The target is the multidrug efflux pump subunit AcrB from Pedobacter, possibly a single domain of it.

Target sequence: MSISTMGLKKVTFIAVATIVFGFVGCKQSPKERAVMQVYVSYKEADSATVMKVLDPLQKEISKISNIHKISTSSQKGAGNIIVEFNMDKNIDSAAIEVQNRLTIANTGLPKEAKIYCFRVNNEHKKNKYNQ

Starting nanobody, numbered sequentially along the chain: EVQLVESGGGLVQAGGSLRLSCAASGFTFSTLLTYWYRQAPGKQRVVVASIFSSGSTRYSNSVKGRFTISRDNAKNTVYLQMNSLKPEDTAVYYCARWITGGDMSFFHWGQGTQVTVSS

The predicted pose of the binder on its target:
């Protein structure tokens, strides 16, 4: 499983390149946003076909309140939607809301497009440079 | 490996009843969101009923009052009781479920069971 050159098992590594937790002289970690990753595997689909699956998914996800940022990317056979929520959004609530929206969007999508939803682990975020 | 197996479909006259079952095998978190979809010939799949981890249920307008979704956590099984069936309820019925392991969830489909309602 991969995300636009950033495999699934490396998903949090992808965000790493631009995010640095760098001025830690005060000993307190910043409060971190809840982040959900939606991964689509669509074997044999080209990037444009994958994007046609991602578009309706992103559209439904965007209806969730308290979203800070949505980032979408596609490649041959795979696609990703990264959903960053506002501060204080509970990750368990975010996961359920995303799942509900993906389910609504999935009614018109081929069963061959496999949809995965990841909660970005807080311990994993602590091991990255900040955003 | 998680599998979802639907059963209970068949041929029934209008006004009749059927109970569909969706049995999960493998390791399953029984409190996850479970959906019943249907797909009539030539149509998109649509959600007709859902049961949330809280136990709350939701129905499409076309089946509200006639269909009841329920679950038996001890048997890892979700049911769809379909009463007052109409010919327009004819479809392949799928159960589908978000399956969660650790920080990952994925959406998994059953194989489907045919329901045919004759006039």
């Amino acid at each position: 499983m991969s995300i636009s050159t950033m495999g699934l098992k490396k998903v949090t590594f992808i965000a790493v390149a631009t995010i640095v937790f760098g001025f830690v002289g005060c000993k307190q970690s910043p409060k971190e946003r809840a982040v959900m990753q939606v991964y689509v595997s669509y074997k044999e689909a080209d990037s444009a076909t994958v994007m046609k699956v991602l578009d309706p998914l992103q559209k439904e996800i965007s209806k969730i309140s308290n979203i800070h940022k949505i980032s979408t990317s596609s490649q041959k056979g795979a696609g990703n939607i990264i959903v960053e929520f506002n501060m204080d959004k509970n990750i368990d609530s975010a996961a359920i809301e995303v799942q509900n929206r993906l389910t609504i969007a999935n009614t018109g999508l081929p069963k061959e497009a496999k949809i995965y939803c990841f909660r970005v682990n807080n311990e994993h975020k602590k091991n990255k440079y900040n955003q | 490996e998680v599998q979802l197996v639907e059963s209970g479909g068949g041929l029934v006259q209008a006004g009749g009843s059927l109970r569909l079952s969706c049995a999960a095998s493998g390791f399953t978190f029984s409190t996850l969101l479970t959906y019943w979809y249907r797909q009539a010939p030539g149509k998109q799949r649509v959600v007709v009923a859902s049961i949330f981890s809280s136990g709350s249920t939701r129905y499409s307008n076309s089946v509200k009052g006639r269909f009841t979704i329920s679950r038996d956590n001890a048997k890892n099984t979700v049911y769809l009781q379909m009463n007052s069936l109409k010919p327009e309820d004819t479809a392949v019925y799928y159960c589908a479920r978000w399956i969660t392991g650790g920080d990952m969830s994925f959406f998994h489909w059953g194989q489907g069971t045919q329901v045919t309602v004759s006039s």

All structures and outcomes here are computed predictions, and none has been checked by experiment.

## Phe106 to Ile

Suppose we change Phe106 to Ile in the binder's CDR3. Would that be a predicted upgrade for binding?

Result: No, more of a wash. Both side chains rest against the target's Tyr116, which suggests that this contact does not need an aromatic ring. The binder's Val46 and Tyr94 pick up contacts with target Thr107 and Lys111, to no clear benefit. The starting design remains the reference, the best design so far.

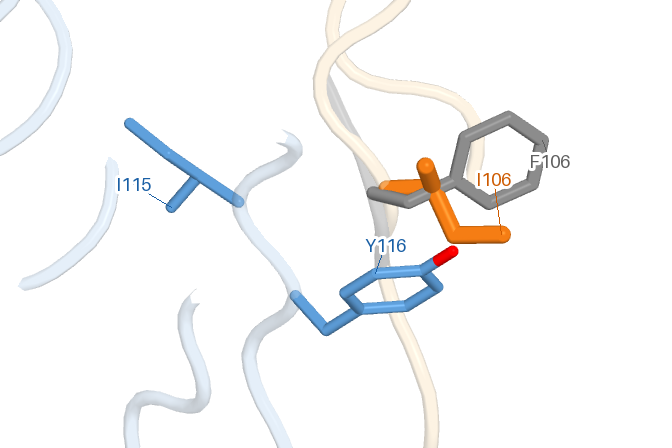
Phe106 to Ile, with the old side chain gray, the new one orange, and target Ile115 and Tyr116 blue. Throughout, dashed lines are the polar contacts of just the one model drawn; the discussion ignores those that don't recur across predictions.

## Leu33 to Met

If we change Leu33 to Met in CDR1, would you expect a stronger or weaker binder?

Result: Stronger, by prediction. Leucine only grazes target Gln99 and Asn100, whereas methionine settles against Gln99, perhaps thanks to its longer, more flexible side chain. The gain comes although the binder's Trp98 loses its hydrogen bond to the Gln99 backbone. This variant becomes the reference.

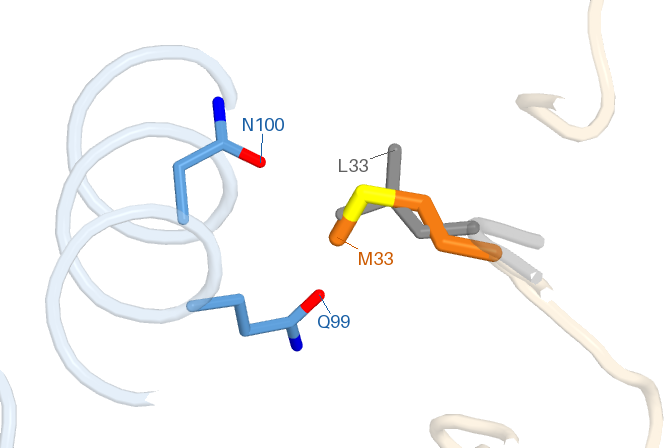
Leu33 to Met beside target Gln99 and Asn100.

## Tyr35 to Val

How would you characterise the impact of Tyr35 to Val, in CDR1, on the bound state?

Result: The modelled bound state is greatly stabilised. Valine gives up tyrosine's hydrogen bond to target Thr103 but still lies against that residue. In the binder's framework, Tyr37 and Gln44 gain contact with target Thr107, and Gln44 with Gly108 too, while the binder's Met33 leaves target Gln99. A smaller side chain plausibly lets the target helix sit closer to the framework. Val35 joins Met33 in the reference.

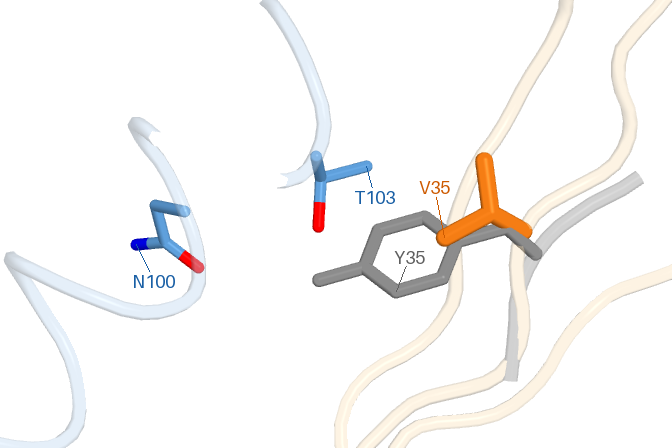
Tyr35 to Val beside target Asn100 and Thr103.

## Trp98 to Asn

Claim: changing Trp98 to Asn in CDR3 gives a better predicted binder than the reference. Agree or disagree?

Result: Disagree; it is predicted to bind far worse. In the reference, tryptophan lies against target Gln99, Leu102 and Cys117 and hydrogen bonds to Thr103 and the Gln99 backbone. The variant cannot be placed on the target with confidence. Small, polar asparagine probably cannot span helix and strand as the large ring does.

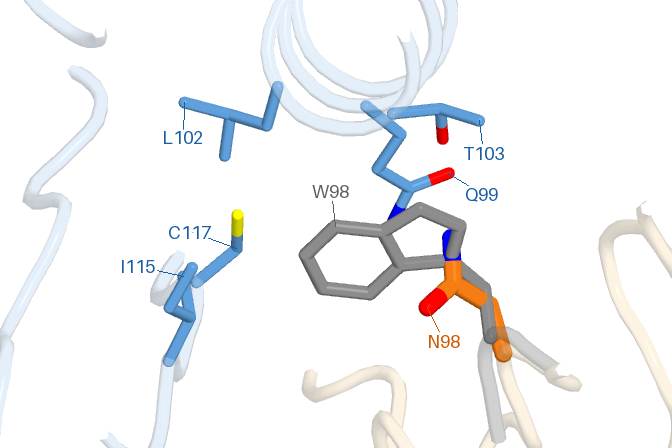
Trp98 to Asn, laid onto the reference pose, among target Gln99, Leu102, Thr103, Ile115 and Cys117.

## Met33 to Leu

A short answer, please: what is the expected effect on binding of returning Met33 to Leu in CDR1?

Result: It is expected to diminish binding. With Val35 present, either side chain touches target Thr103, so the contacts do not explain the difference. Met33 stays.

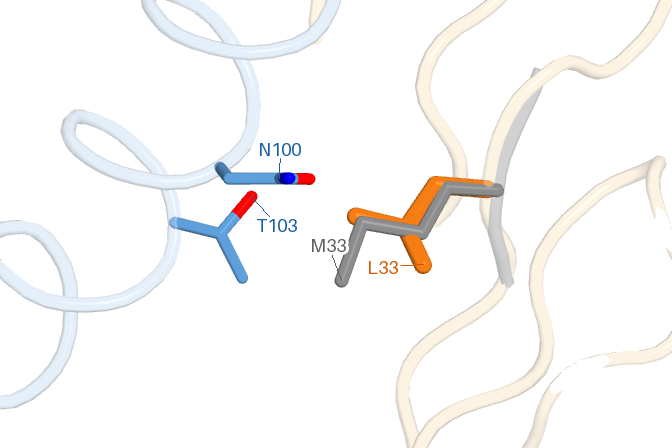
Met33 to Leu near target Asn100 and Thr103, with the reference laid onto the variant's pose.

## Phe52 to Tyr, Met104 to Leu, Phe107 to Leu

Suppose we combine Phe52 to Tyr in CDR2 with Met104 to Leu and Phe107 to Leu in CDR3. Would that be an upgrade?

Result: No, a large predicted downgrade. Tyr52 hydrogen bonds to target Asn100, and Leu104 reaches target Tyr116 as well as Phe118. But Leu107 only skims target Asn106 and Ile115, losing phenylalanine's packing with the first and backbone hydrogen bond with the second. The binder shifts: its Tyr37 and Gln44 leave target Thr107, and its Trp98 loses the bond to target Gln99. No single edit can be blamed from this variant alone.

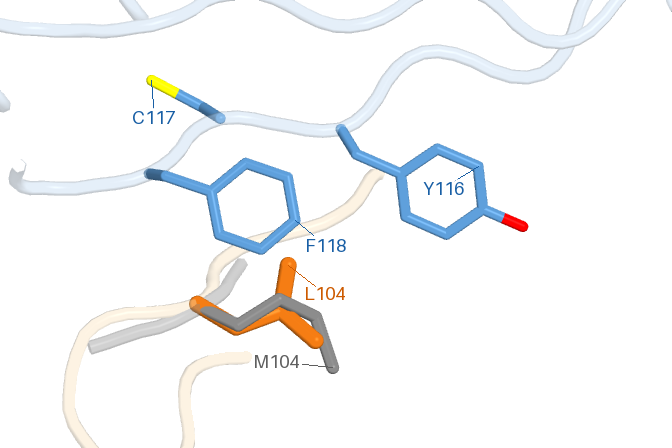
Met104 to Leu beside target Tyr116, Cys117 and Phe118.

## Phe52 to Thr, Trp98 to Asn, Asp103 to Trp

If we change Phe52 to Thr in CDR2, plus Trp98 to Asn and Asp103 to Trp in CDR3, is the binder stronger or weaker?

Result: Far weaker, by prediction. In the reference, Phe52 touches target Asn100, Trp98 bridges helix and strand, and Asp103 pairs its backbone with that of target Arg119. The variant has no reliable placement. Trp98 to Asn is very damaging alone and may suffice to explain this.

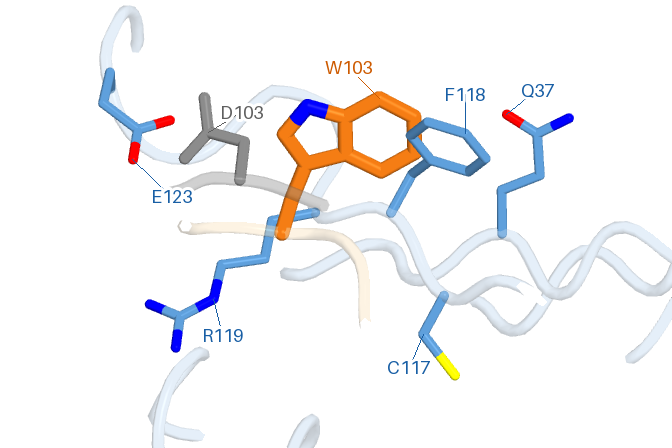
Asp103 to Trp, laid onto the reference pose, near target Phe118, Arg119 and Glu123.

## Leu32 to Asn, Phe52 to Arg, Asp103 to Ser

What happens to the bound state with Leu32 to Asn, Phe52 to Arg and Asp103 to Ser, one edit in each CDR?

Result: The modelled bound state is greatly destabilised. Beforehand, Leu32 brushes target Gln99, Phe52 rests on target Asn100, and Asp103 bonds to the backbone of target Arg119. Afterwards no dependable arrangement emerges. Making two hydrophobic side chains polar or charged may be the cost, but the edits are not separated.

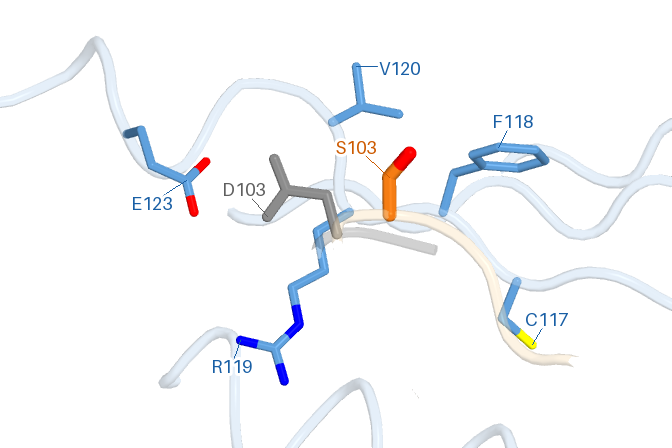
Asp103 to Ser, laid onto the reference pose, near target Phe118, Arg119 and Val120.

## Phe107 to Leu

Claim: Phe107 to Leu alone, in CDR3, improves on the reference. Agree or disagree?

Result: Disagree; computed binding is far worse. Leucine still touches target Asn106, but the backbone hydrogen bond to target Ile115 disappears. The binder also loses Tyr37's contact with target Thr107, Trp109's with Lys111 and Trp98's bond to Gln99, while its Val47 gains target Thr103. The phenyl ring may hold the loop where its backbone can pair with the target strand.

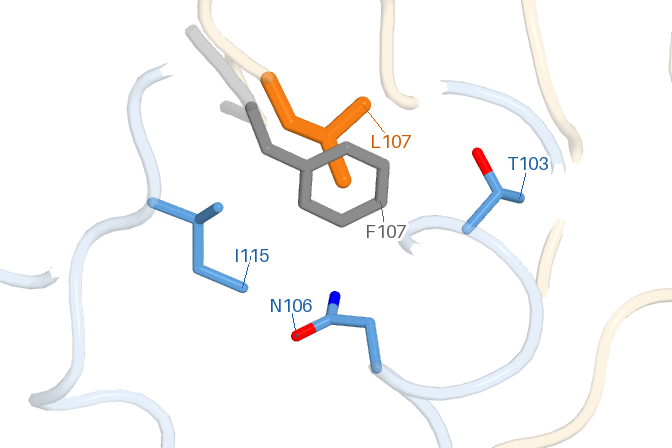
Phe107 to Leu among target Thr103, Asn106 and Ile115.

## Ser105 to Lys

Briefly, what is the expected effect of Ser105 to Lys in CDR3?

Result: It is expected to diminish binding sharply. Serine hydrogen bonds to target Gln99 while its backbone pairs with target Cys117. With lysine, the binder finds no convincing position. A long, charged side chain probably does not fit where serine tucks in.

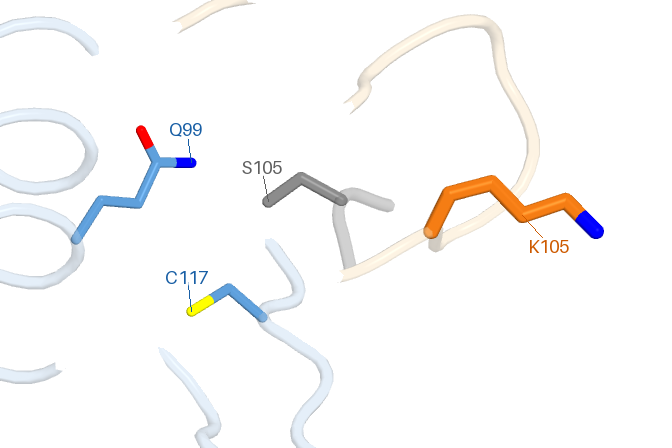
Ser105 to Lys, laid onto the reference pose, beside target Gln99 and Cys117.

## Phe107 to Ile

Suppose we change Phe107 to Ile in CDR3. Would that be an upgrade for binding?

Result: No, a steep predicted downgrade. Isoleucine hardly reaches target Asn106 or Ile115, and the backbone bond is gone. The binder's Val47 gains target Thr103, but its Tyr37 and Gln44 lose their packing around target Thr107 and Gly108. Hydrophobicity alone seems insufficient here.

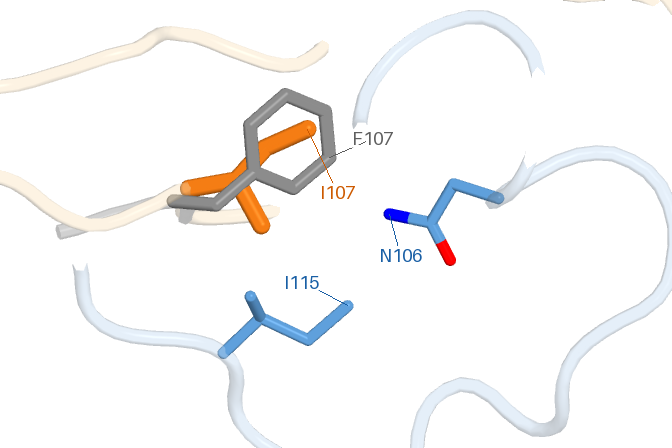
Phe107 to Ile near target Asn106 and Ile115, with the reference laid onto the variant's pose.

## Phe52 to Val, Ser105 to Asp, Phe107 to Ile

If Phe52 to Val in CDR2 accompanies Ser105 to Asp and Phe107 to Ile in CDR3, would you call the binder stronger or weaker?

Result: Much weaker in the prediction. The original residues engage target Asn100, Gln99, Cys117, Asn106 and Ile115, whereas the variant's placement is too uncertain to read contacts from. Phe107 to Ile is very costly by itself, so we learn little about the other two edits.

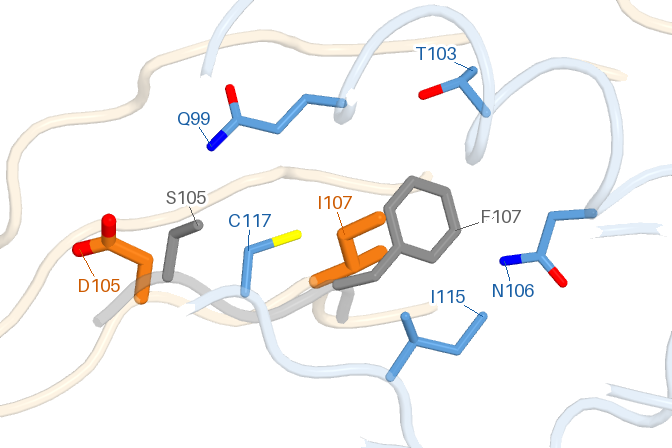
Ser105 to Asp and Phe107 to Ile, laid onto the reference pose, near target Gln99, Asn106, Ile115 and Cys117.

## Phe107 to Trp

How would you describe the impact of Phe107 to Trp, in CDR3, on the bound state?

Result: The computed bound state is strongly destabilised. Tryptophan keeps both the contact with target Asn106 and the backbone bond to target Ile115, so the contacts offer no explanation. Since leucine and isoleucine also fare badly, the site may suit phenylalanine's particular size and shape.

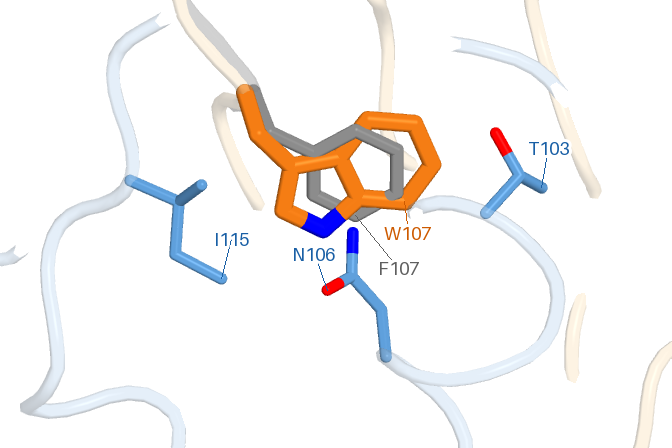
Phe107 to Trp among target Thr103, Asn106 and Ile115.

## Phe52 to Tyr, Ile99 to Leu, Phe106 to Ile

Claim: Phe52 to Tyr in CDR2, with Ile99 to Leu and Phe106 to Ile in CDR3, beats the reference. Agree or disagree?

Result: Agree, it is predicted to bind better. Tyr52 keeps a ring against target Asn100 and adds a hydrogen bond to it. Binder position 99 has no steady target contact before or after, and position 106 stays against target Tyr116. The new bond is a plausible cause, since a hydroxyl suits asparagine's amide, but no variant isolates it. All three edits enter the reference.

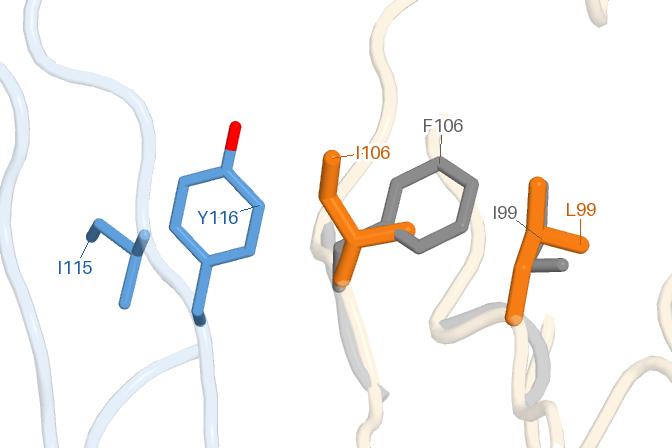
Phe106 to Ile and Ile99 to Leu, with target Ile115 and Tyr116.

## Met33 to Gln

What should we expect from Met33 to Gln in CDR1?

Result: Little or no effect on predicted binding. Methionine leans on target Thr103, while glutamine, of similar length, hydrogen bonds to it. Threonine offers both a methyl and a hydroxyl, so one interaction may replace the other. The reference keeps Met33.

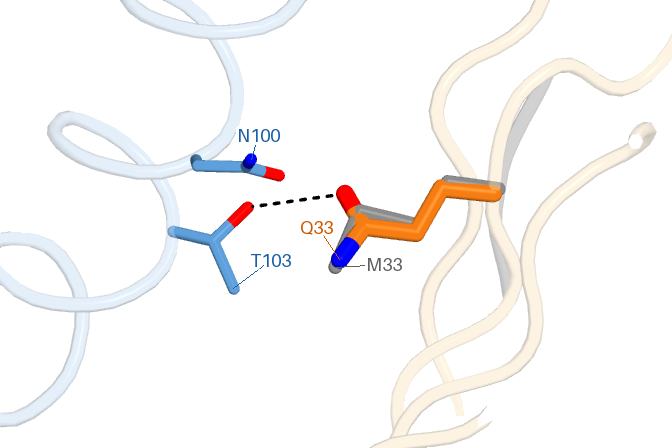
Met33 to Gln beside target Asn100 and Thr103.

## Asp103 to Ser

Suppose we change only Asp103 to Ser in CDR3. Would that be an upgrade?

Result: No, the prediction is about level. Serine loses aspartate's packing against target Arg119 but keeps the backbone hydrogen bond, which suggests that the main chain matters more here than the charge. The reference keeps Asp103.

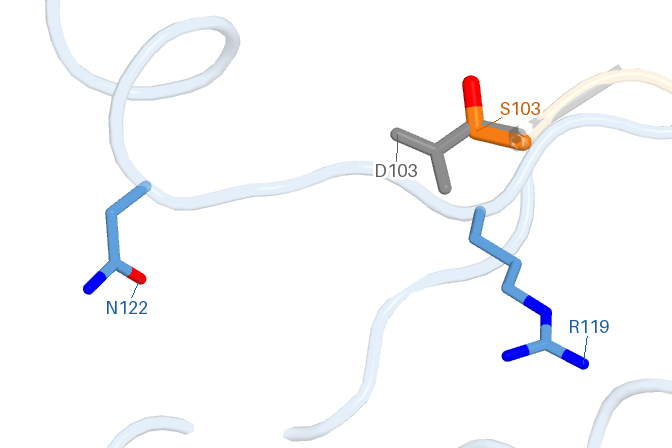
Asp103 to Ser beside target Arg119 and Asn122.

## What the target wants

The best design carries Leu33 to Met, Tyr35 to Val, Phe52 to Tyr, Ile99 to Leu and Phe106 to Ile. It is predicted to bind far better than the start, with a confidently modelled interface.

Final sequence: EVQLVESGGGLVQAGGSLRLSCAASGFTFSTLMTVWYRQAPGKQRVVVASIYSSGSTRYSNSVKGRFTISRDNAKNTVYLQMNSLKPEDTAVYYCARWLTGGDMSIFHWGQGTQVTVSS

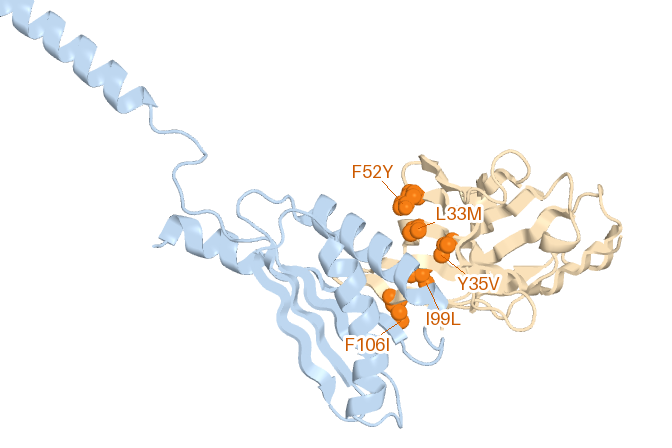
The final complex, with the target pale blue, the binder pale orange and the side chains that differ from the start as orange spheres.

The predictions favor a binder that holds a strand and a helix together. Along the strand, binder positions 103, 105 and 107 pair their backbones with target Arg119, Cys117 and Ile115, while hydrophobic side chains at 104 and 106 cover target Tyr116 and Phe118. The favored core is a large tryptophan at 98 bridging helix and strand, a small hydrogen-bonding serine at 105, and phenylalanine at 107.

Along the helix, they favor compact valine over tyrosine at binder position 35, with framework Tyr37, Gln44 and Arg45 meeting the target around Thr107. Position 33 does best with a long, flexible methionine or glutamine. At 52, tyrosine facing target Asn100 belongs to the best combination, though its own share is unknown.

There is some freedom in the binder at 106, for phenylalanine or isoleucine, and at 103, for aspartate or serine. The predictions argue against asparagine at 98, lysine at 105, and leucine, isoleucine or tryptophan at 107.